# Shaping a minibinder against the loops of a DUF2911 protein

Let us begin with a phenylalanine. It sat in a loop of our target, a DUF2911 domain-containing protein, with a tryptophan and an arginine nearby. Facing it was a helical minibinder of 94 residues. Every structure and every effect of a mutation here was computed, not measured.

The target: MAACTDNAQQGKTREDHETSPENKENRVSPATSTTADLHGNTVTVQYGSPRVKGRVIWGGLVPYGQVWRTGANEATTITFSQDVLIEGQLLKADTYSLFTIPEADQWIIIFNLEEKQWGAFKYDQEQDALRMEVTPVIGESLTENMTFTLEPQDNGGVIRFQWEFLTIDIPFVNAPAAG

The starting binder: MLDQLIAAIQAAIESVAKYGEPENISMAVGVYLGKLAREAGGDRQIRRAIRIGRRYIRRYRRRAAKIQSEAANARLLRRELRRLRRRLRRLRRQ

Backbone model:
């Protein structure tokens, strides 16, 4: 039996893990979820969490100017339990795929109605519910594992994305329930 | 320009072998081909090479869209990029 090469035979074996739905948390870029109650709005982000691994990320591994699944494997999704306003635009309570178009100075954030997508291969702009622009903040602290966090703010919250040295904040407010 | 394109394809093969990330690397090759298309002018050989490269990348991405495995997508991209490199080397000899 060739299993004697312990380092050569990793846990789930090399690249034969095709489309298998078993344990997505054991992937090279683990499936990850964060949930928070933001003033009565339960917000959940589900994403694959890639590592930097000493690579140049922005403009390198993740090219500028191209639609990106904002993670790994399946496209990132975000679920709001309440309607929200993002830059005054209504986004209904639903689950959206979250795509981005990275740029050096300003990113486009895309909430898309087709929530179940692998990568960005079948991204269809006709299904966009909302687009907005954000300016990334470049810091000095390395975030090795791509991470979404959810922070309460005013009557809503901030969806915070961090990877490598970059932070994107997507603020929202909860929409009025009756009008 | 064709020598530069062949070298870029070789670098992409090595990058996907070392780091994976086939979707991102295929996009980066597409971006580079677009840049070359803007710079190509009237050079028929490089324009043909760019068309060939774009065809390989589009074909890869259509097939990859049906595969929900990064490892399988990486293997597919490496195979397609090696085929592209061979095709471009043949074109260079003409």
């Amino acid at each position: 039996m060739a299993a004697c090469t312990d380092n050569a035979q990793q846990g789930k074996t090399r690249e034969d893990h095709e489309t298998s739905p078993e344990n997505k948390e054991n992937r090279v870029s683990p499936a990850t979820s964060t949930t928070a109650d933001l003033h009565g709005n339960t917000v959940t982000v589900q994403y694959g969490s890639p590592r930097v691994k000493g690579r140049v990320i922005w403009g390198g591994l993740v090219p500028y100017g191209q639609v990106w699944r904002t993670g790994a494997n399946e496209a990132t999704t975000i679920t709001f339990s309440q309607d929200v306003l993002i830059e005054g635009q209504l986004l209904k309570a639903d689950t959206y795929s979250l795509f981005t178009i990275p740029e050096a100075d300003q990113w486009i954030i895309i909430f898309n109605l087709e929530e179940k997508q692998w990568g960005a291969f079948k991204y269809d702009q006709e299904q966009d519910a909302l687009r907005m622009e954000v300016t990334p903040v470049i810091g000095e602290s390395l975030t090795e594992n791509m991470t979404f966090t959810l922070e309460p703010q005013d009557n809503g919250g901030v969806i915070r994305f961090q990877w490598e040295f970059l932070t994107i904040d997507i603020p929202f407010v909860n929409a009025p329930a009756a009008g | 320009m064709l020598d530069q394109l062949i070298a870029a394809i070789q670098a992409a093969i090595e990058s996907v072998a070392k780091y994976g990330e086939p979707e991102n690397i295929s996009m980066a090759v597409g971006v580079y081909l677009g840049k070359l298309a803007r710079e190509a002018g009237g050079d028929r050989q490089i324009r043909r090479a760019i068309r060939i490269g774009r065809r390989y990348i589009r074909r890869y991405r259509r097939r990859a869209a049906k595969i929900q495995s990064e490892a399988a997508n990486a293997r597919l991209l490496r195979r397609e990029l090696r085929r592209l490199r061979r095709r471009l080397r043949r074109l260079r000899r003409q």

That phenylalanine was the target's Phe121, and the binder's third helix lay against it. The second helix reached the target's Arg69, Leu61, Pro63 and Gln66, while a binder loop rested on the target's Trp118. Each mutant was built on the best design so far and compared with it.

## Arg61Val

We start with Arg61Val, which weakened the modelled interaction. In the binder's third helix, arginine had leaned on the target's Phe121; with valine, the binder could not be placed reliably. A short, branched side chain probably lacked the reach to cover that ring.

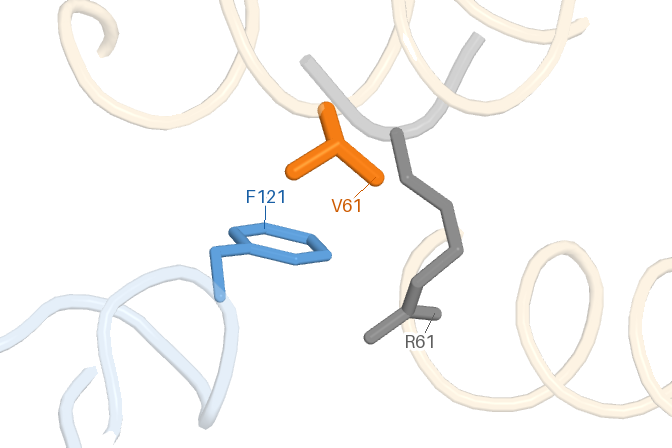
Arg61Val beside the target's Phe121, with the old side chain gray, the new one orange and the target blue. These views use one predicted model apiece and draw its polar contacts as dashes; the text counts only contacts that most of the models share.

## Glu21Phe and Asn24Ile

Together, Glu21Phe and Asn24Ile made the modelled interaction far weaker. The binder's loop residue Glu21 and second-helix Asn24 had both touched the target's Leu61. Greasy side chains might seem natural partners for leucine, yet no dependable complex emerged, and either mutation could have been responsible.

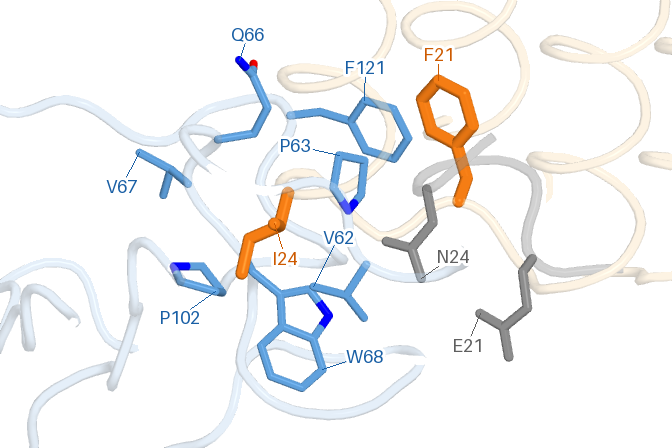
Glu21Phe and Asn24Ile, overlaid on the earlier pose, near target residues including Val62, Pro63 and Trp68.

## Arg61Phe and Ser69Tyr

The modelled interaction also fell sharply with Arg61Phe and Ser69Tyr. The binder's Arg61 had lain against the target's Phe121, while its loop residue Ser69 had grazed the target's Glu15, Glu18 and Trp118. The new rings may have been hard to accommodate, but the mutant's placement was too uncertain to tell.

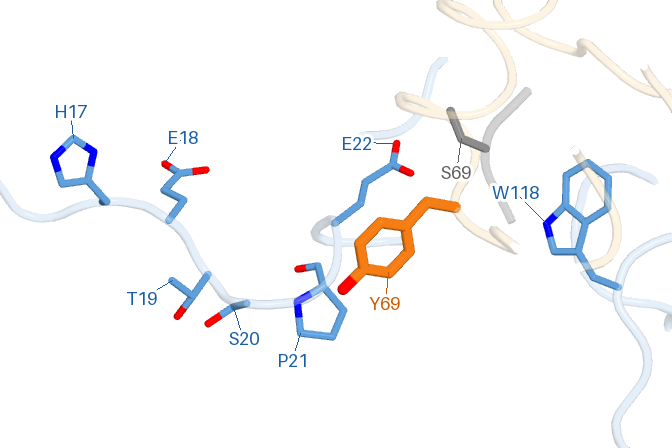
Ser69Tyr with the target's Trp118 and its stretch from His17 to Glu22.

## Tyr19Phe

Tyr19Phe left the modelled interaction about the same. In the binder's first helix, tyrosine had rested on the target's Arg55; phenylalanine kept that contact and added the target's Lys53 as the binder shifted. The hydroxyl seemed dispensable, but with nothing gained, tyrosine stayed.

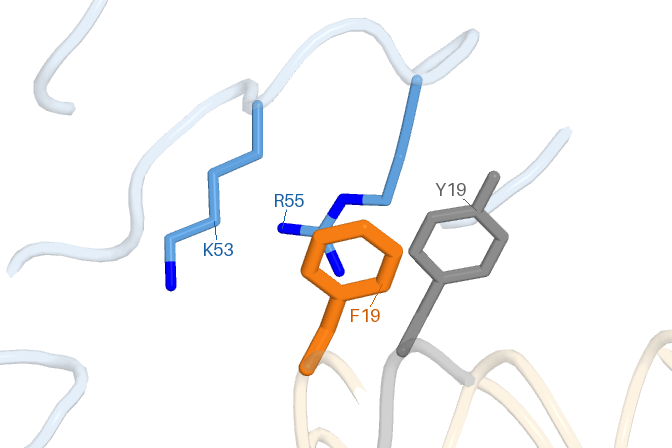
Tyr19Phe beside the target's Lys53 and Arg55.

## Ala28Val

With Ala28Val, the modelled interaction became far stronger. Alanine in the binder's second helix had scarcely reached the target's Pro63, whereas valine settled against it. The binder shifted, its Asn24 gaining a hydrogen bond to the target's Arg69 and its Met27 leaving the target's Gln66.

Why might so small an addition matter? Proline offers a nonpolar ring, and valine's methyl groups plausibly filled a gap beside it. This mutant became the best design so far.

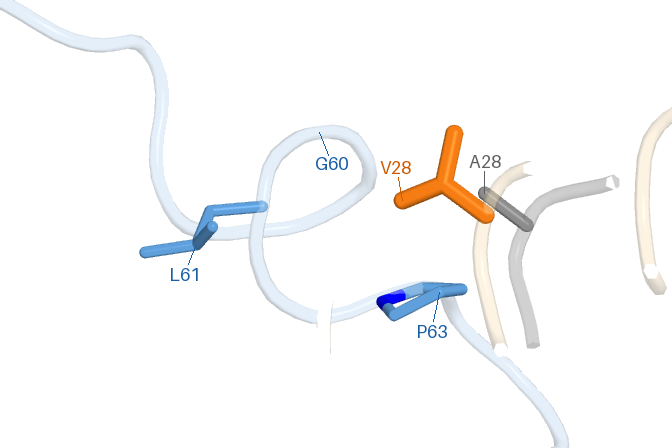
Ala28Val with the target's Gly60, Leu61 and Pro63.

## Tyr60Phe and Asn73His

Adding Tyr60Phe and Asn73His strengthened the modelled interaction, and both were carried forward. At binder position 60, in the third helix, either ring lay against the target's Phe121. In the fourth helix, the binder's Asn73 had only brushed the target's Trp118, but histidine met both Trp118 and Phe121.

The binder moved again, losing the hydrogen bond from its Asn24 to the target's Arg69. Histidine's flat ring may have suited its aromatic neighbours, though we cannot divide the credit between the mutations.

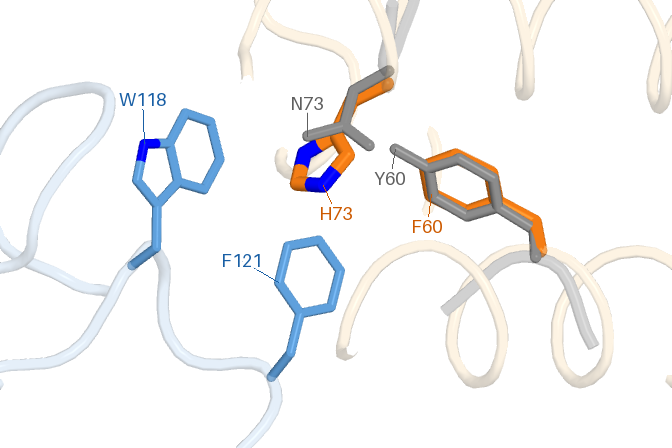
Asn73His and Tyr60Phe beside the target's Trp118 and Phe121.

## Asn24Thr and Glu70Ile

A much weaker modelled interaction followed Asn24Thr and Glu70Ile. The binder's Asn24 had nestled against the target's Leu61 and hydrogen-bonded to its backbone, while Glu70, in the fourth helix, had skimmed the target's Asn73 and Trp118. The mutant had no trustworthy placement. Threonine may have been unable to reproduce that hydrogen bond, but its effect was not isolated.

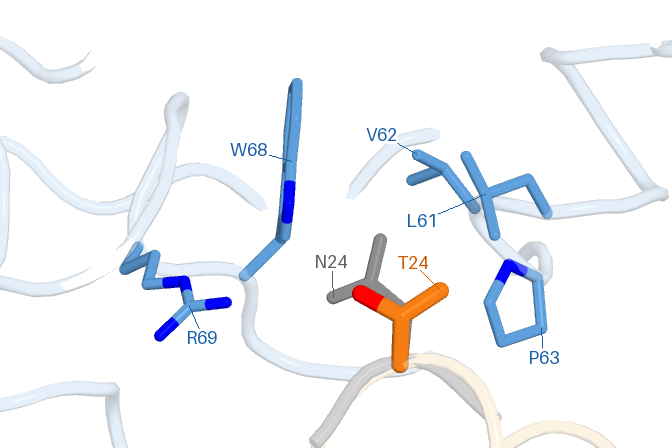
Asn24Thr, overlaid on the earlier pose, with target residues including Leu61, Trp68 and Arg69.

## Ser15Ala and Asn24Ser

Ser15Ala with Asn24Ser weakened the modelled interaction greatly. Binder position 15, in the first helix, had no lasting target contact in either form. Serine at 24 still touched the target's Leu61 but lost the hydrogen bond to its backbone.

The binder's Glu21 gained a salt bridge to the target's Arg55, while its Tyr19 and Val28 let go of the target's Lys53 and Leu61, respectively. We can suspect that asparagine's longer amide mattered, although position 24 was never changed alone.

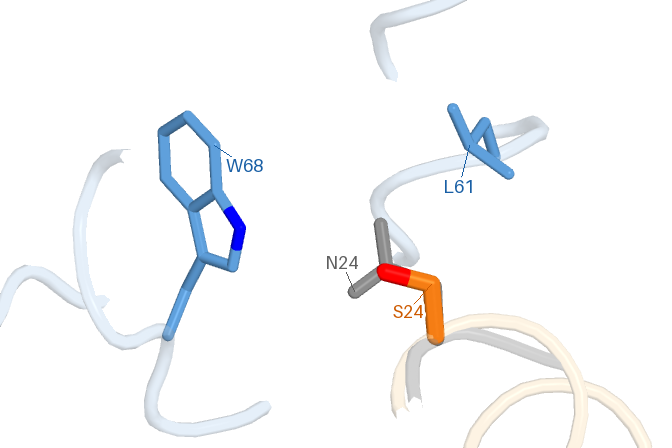
Asn24Ser near the target's Leu61 and Trp68, with the old binder overlaid on the new pose.

## Glu70Phe

On its own, Glu70Phe made the modelled interaction much weaker. Like glutamate, the ring only grazed the target's Asn73 and Trp118. Elsewhere, the target's Leu61 lost its hydrogen bond with the binder's Asn24 and its contact with Val28, and the binder's Tyr19 left the target's Lys53. The added bulk apparently bought no packing and unsettled other parts of the interface.

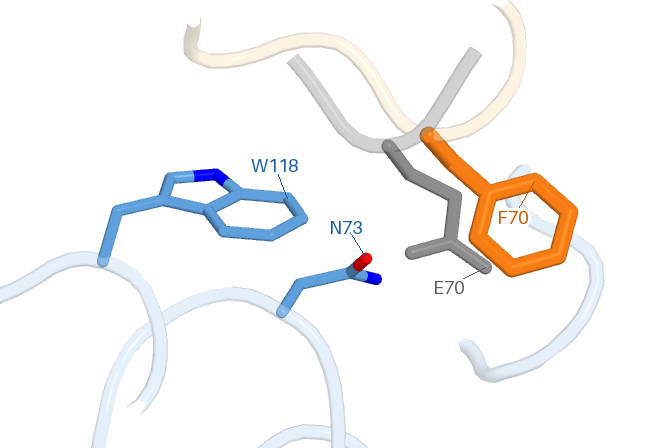
Glu70Phe with the target's Asn73 and Trp118.

## Val31Asn

The modelled interaction dropped steeply with Val31Asn. Valine in the binder's second helix had covered the target's Pro63 and Gln66; asparagine exchanged that packing for a hydrogen bond to Gln66. Water competes for such bonds, so this one probably could not repay the loss of a nonpolar fit.

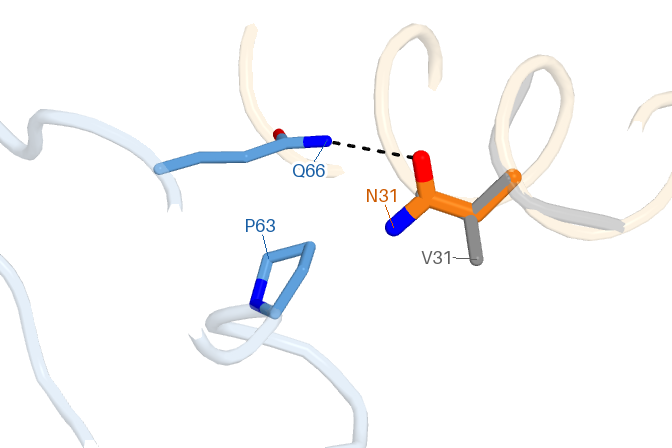
Val31Asn beside the target's Pro63 and Gln66, with the old binder overlaid on the new pose.

## Gln68Val and His73Val

Pairing Gln68Val with His73Val gave a weaker modelled interaction. Binder loop position 68 stayed against the target's Trp118. Valine at 73, however, lost the target's Phe121 and hardly reached Trp118, and the binder's Val28 parted from the target's Leu61. Losing the histidine ring was a plausible cause, though the loop mutation may have contributed.

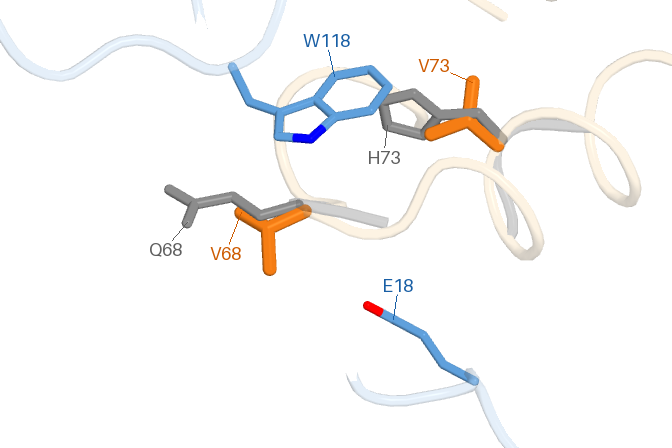
Gln68Val and His73Val near the target's Glu18 and Trp118, with the old binder overlaid on the new pose.

## Glu23Asp

After Glu23Asp, the modelled interaction was essentially unchanged. Glutamate in the binder's second helix had formed a salt bridge with the target's Arg69, lain against Gly119 and Phe121, and hydrogen-bonded to the backbone of Ala120. The shorter aspartate kept the salt bridge but turned to the target's Ala72 and the backbone of its Asn73.

Among other rearrangements, the binder's Glu21 switched its salt bridge from the target's Arg69 to Arg55, and its Phe60 left the target's Phe121. Charge seemed to matter more than length here. Glutamate was retained.

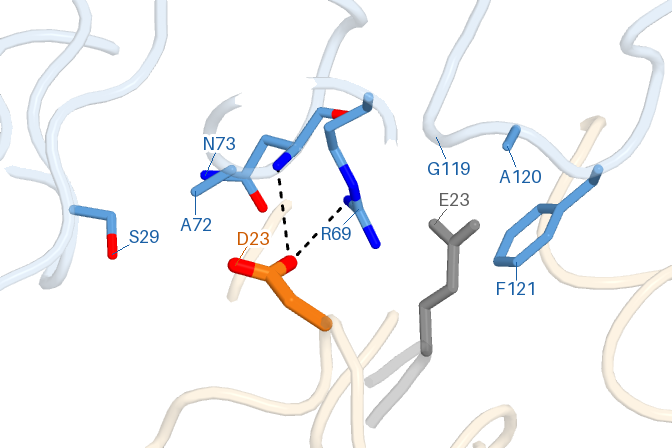
Glu23Asp among target residues including Arg69, Ala72, Asn73, Ala120 and Phe121.

## Glu70Ser

Glu70Ser weakened the modelled interaction. Serine actually sat more firmly against the target's Trp118 than glutamate had, so the contacts did not explain the result. Perhaps the negative charge helped at a distance: in the starting design, this glutamate had paired with the target's Arg69.

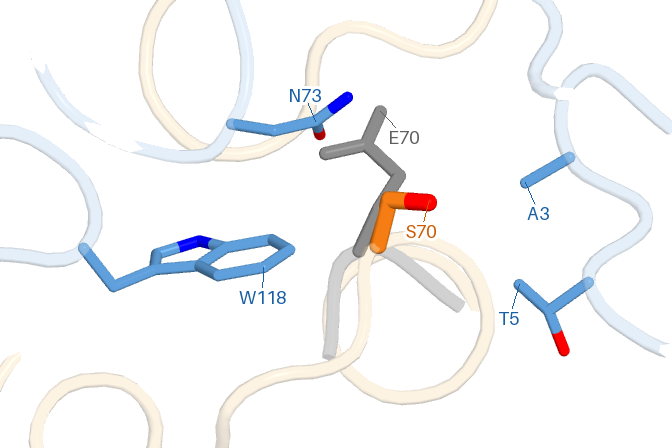
Glu70Ser with the target's Ala3, Thr5, Asn73 and Trp118.

## Glu23Arg

Reversing a charge with Glu23Arg left the modelled interaction far weaker. The binder lost the acid that had paired with the target's Arg69 and bonded to the backbone of Ala120, and no reliable arrangement was found. Repulsion between the two arginines was a likely reason.

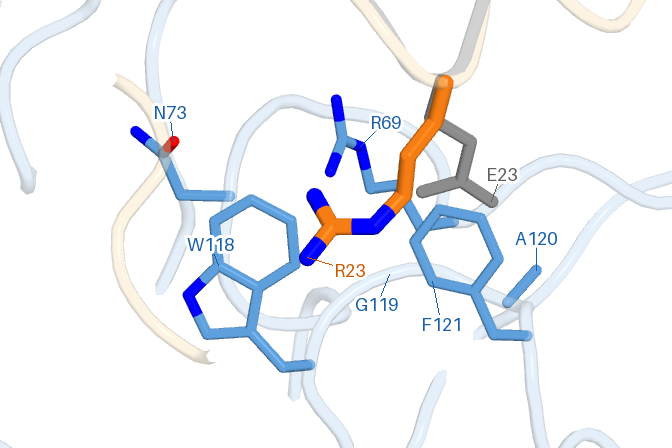
Glu23Arg, overlaid on the earlier pose, near target residues including Arg69, Ala120 and Phe121.

## Glu23Lys

Glu23Lys, too, produced a far weaker modelled interaction. With lysine replacing the salt-bridge partner of the target's Arg69, the binder's position was again uncertain. Aspartate had been tolerated and neither base was, which suggested that this spot called for a negative charge.

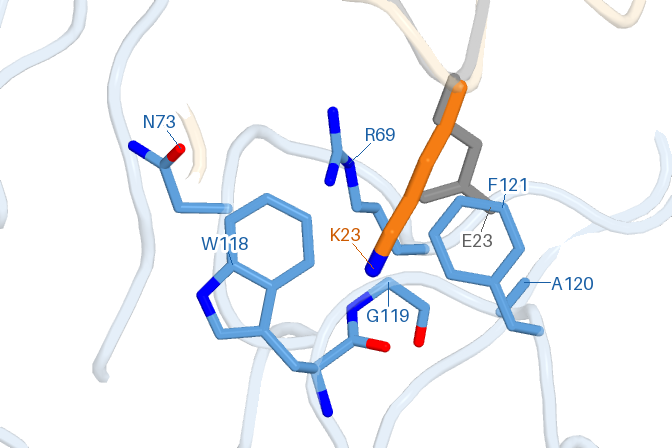
Glu23Lys, overlaid on the earlier pose, near target residues including Arg69, Gly119 and Phe121.

## Tyr19Phe and Gln68Thr

The modelled interaction became weaker when Tyr19Phe came with Gln68Thr. Binder position 19 still met the target's Lys53 and Arg55, and position 68 still met its Trp118. New contacts even appeared, including a hydrogen bond from the binder's Asn24 to the target's Arg69, so the contacts offered no clear explanation. Suspicion fell on the shorter threonine, because Tyr19Phe alone had been neutral, albeit in an earlier design.

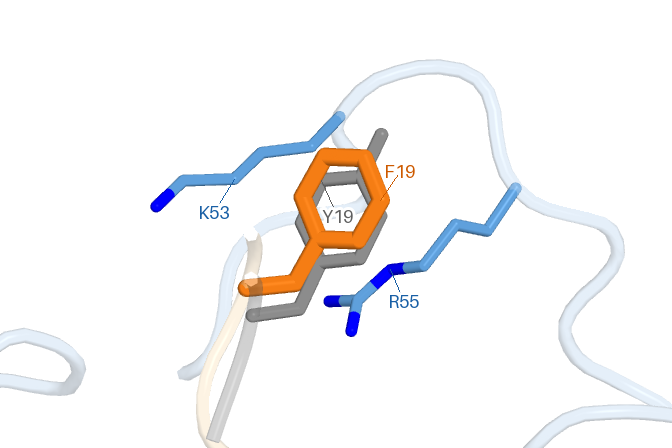
Tyr19Phe with the target's Lys53 and Arg55.

## Phe60Met and His73Phe

Phe60Met and His73Phe together weakened the modelled interaction severely. Methionine at binder position 60 lost hold of the target's Phe121, whereas phenylalanine at 73 kept both Trp118 and Phe121. The target's Arg69 lost its salt bridge with the binder's Glu21 and gained a hydrogen bond with Asn24, while the binder's Met27 returned to the target's Gln66. The missing ring at 60 may have been costly, but so may the loss of histidine's smaller size or polarity.

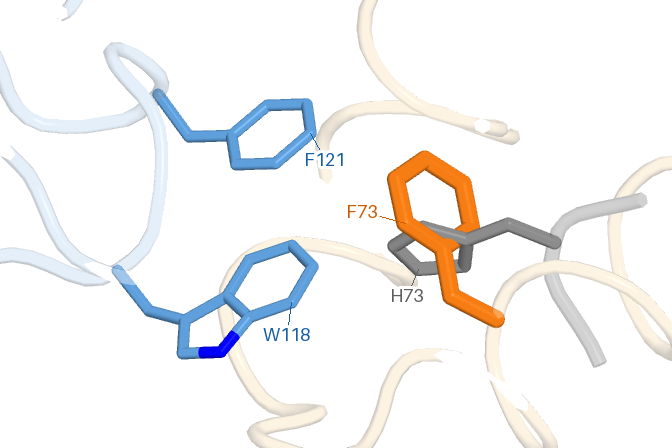
His73Phe beside the target's Trp118 and Phe121.

## Glu14Asp and Glu80Leu

With Glu14Asp and Glu80Leu, the modelled interaction grew stronger, and both were kept. Neither binder position, in the first and fourth helices respectively, touched the target consistently before or after, and the binder's Tyr19 lost contact with the target's Lys53. The contacts therefore did not account for the gain. An indirect effect on the binder's fold or charge was possible, from either mutation.

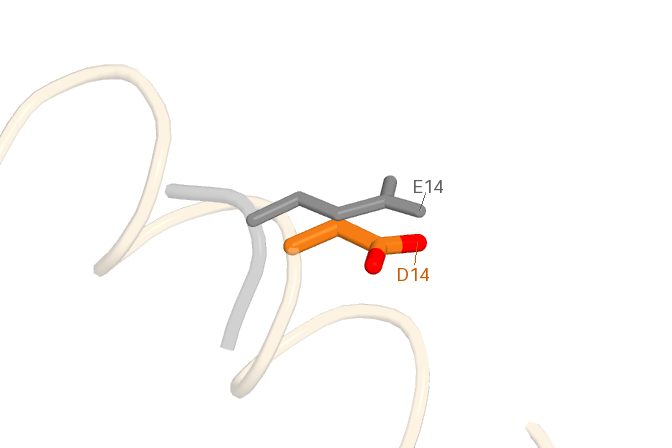
Glu14Asp, with no target residue close enough to be drawn.

## What the predictions favored

That last mutant was the best overall, with a modelled interaction far stronger than at the start. It carried Glu14Asp, Ala28Val, Tyr60Phe, Asn73His and Glu80Leu.

The final binder: MLDQLIAAIQAAIDSVAKYGEPENISMVVGVYLGKLAREAGGDRQIRRAIRIGRRYIRRFRRRAAKIQSEAAHARLLRRLLRRLRRRLRRLRRQ

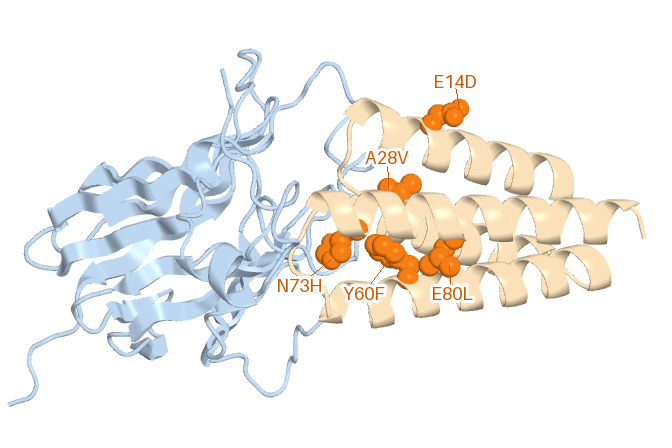
The whole final complex, with the target pale blue, the binder pale orange and the side chains that differ from the start as orange spheres.

So what did this target want? Around its Leu61, Pro63 and Gln66, the predictions favored a nonpolar face on the binder's second helix, formed by Met27, Val28 and Val31. Single mutations gave the clearest evidence here, with valine much preferred to alanine at 28 and to asparagine at 31.

Beside that face, they favored specific polar groups: an acid at binder position 23 for the target's Arg69, accompanied by Glu21, and probably asparagine at 24 for the backbone of the target's Leu61. At binder position 19, either tyrosine or phenylalanine served against the target's Arg55.

That brings us back to the target's Phe121, which ended up surrounded by the binder's Phe60, Arg61, Ala64, Ala65 and His73, while the binder's Gln68, Glu70 and His73 met the target's Trp118. The predictions favored the long arginine at 61 and glutamate at 70 and, on the less certain evidence of paired mutations, phenylalanine at 60, glutamine at 68 and histidine at 73. They argued against a positive charge at 23, a polar replacement at 31, and trading the binder's polar residues at 21, 24 or 70 for greasy bulk.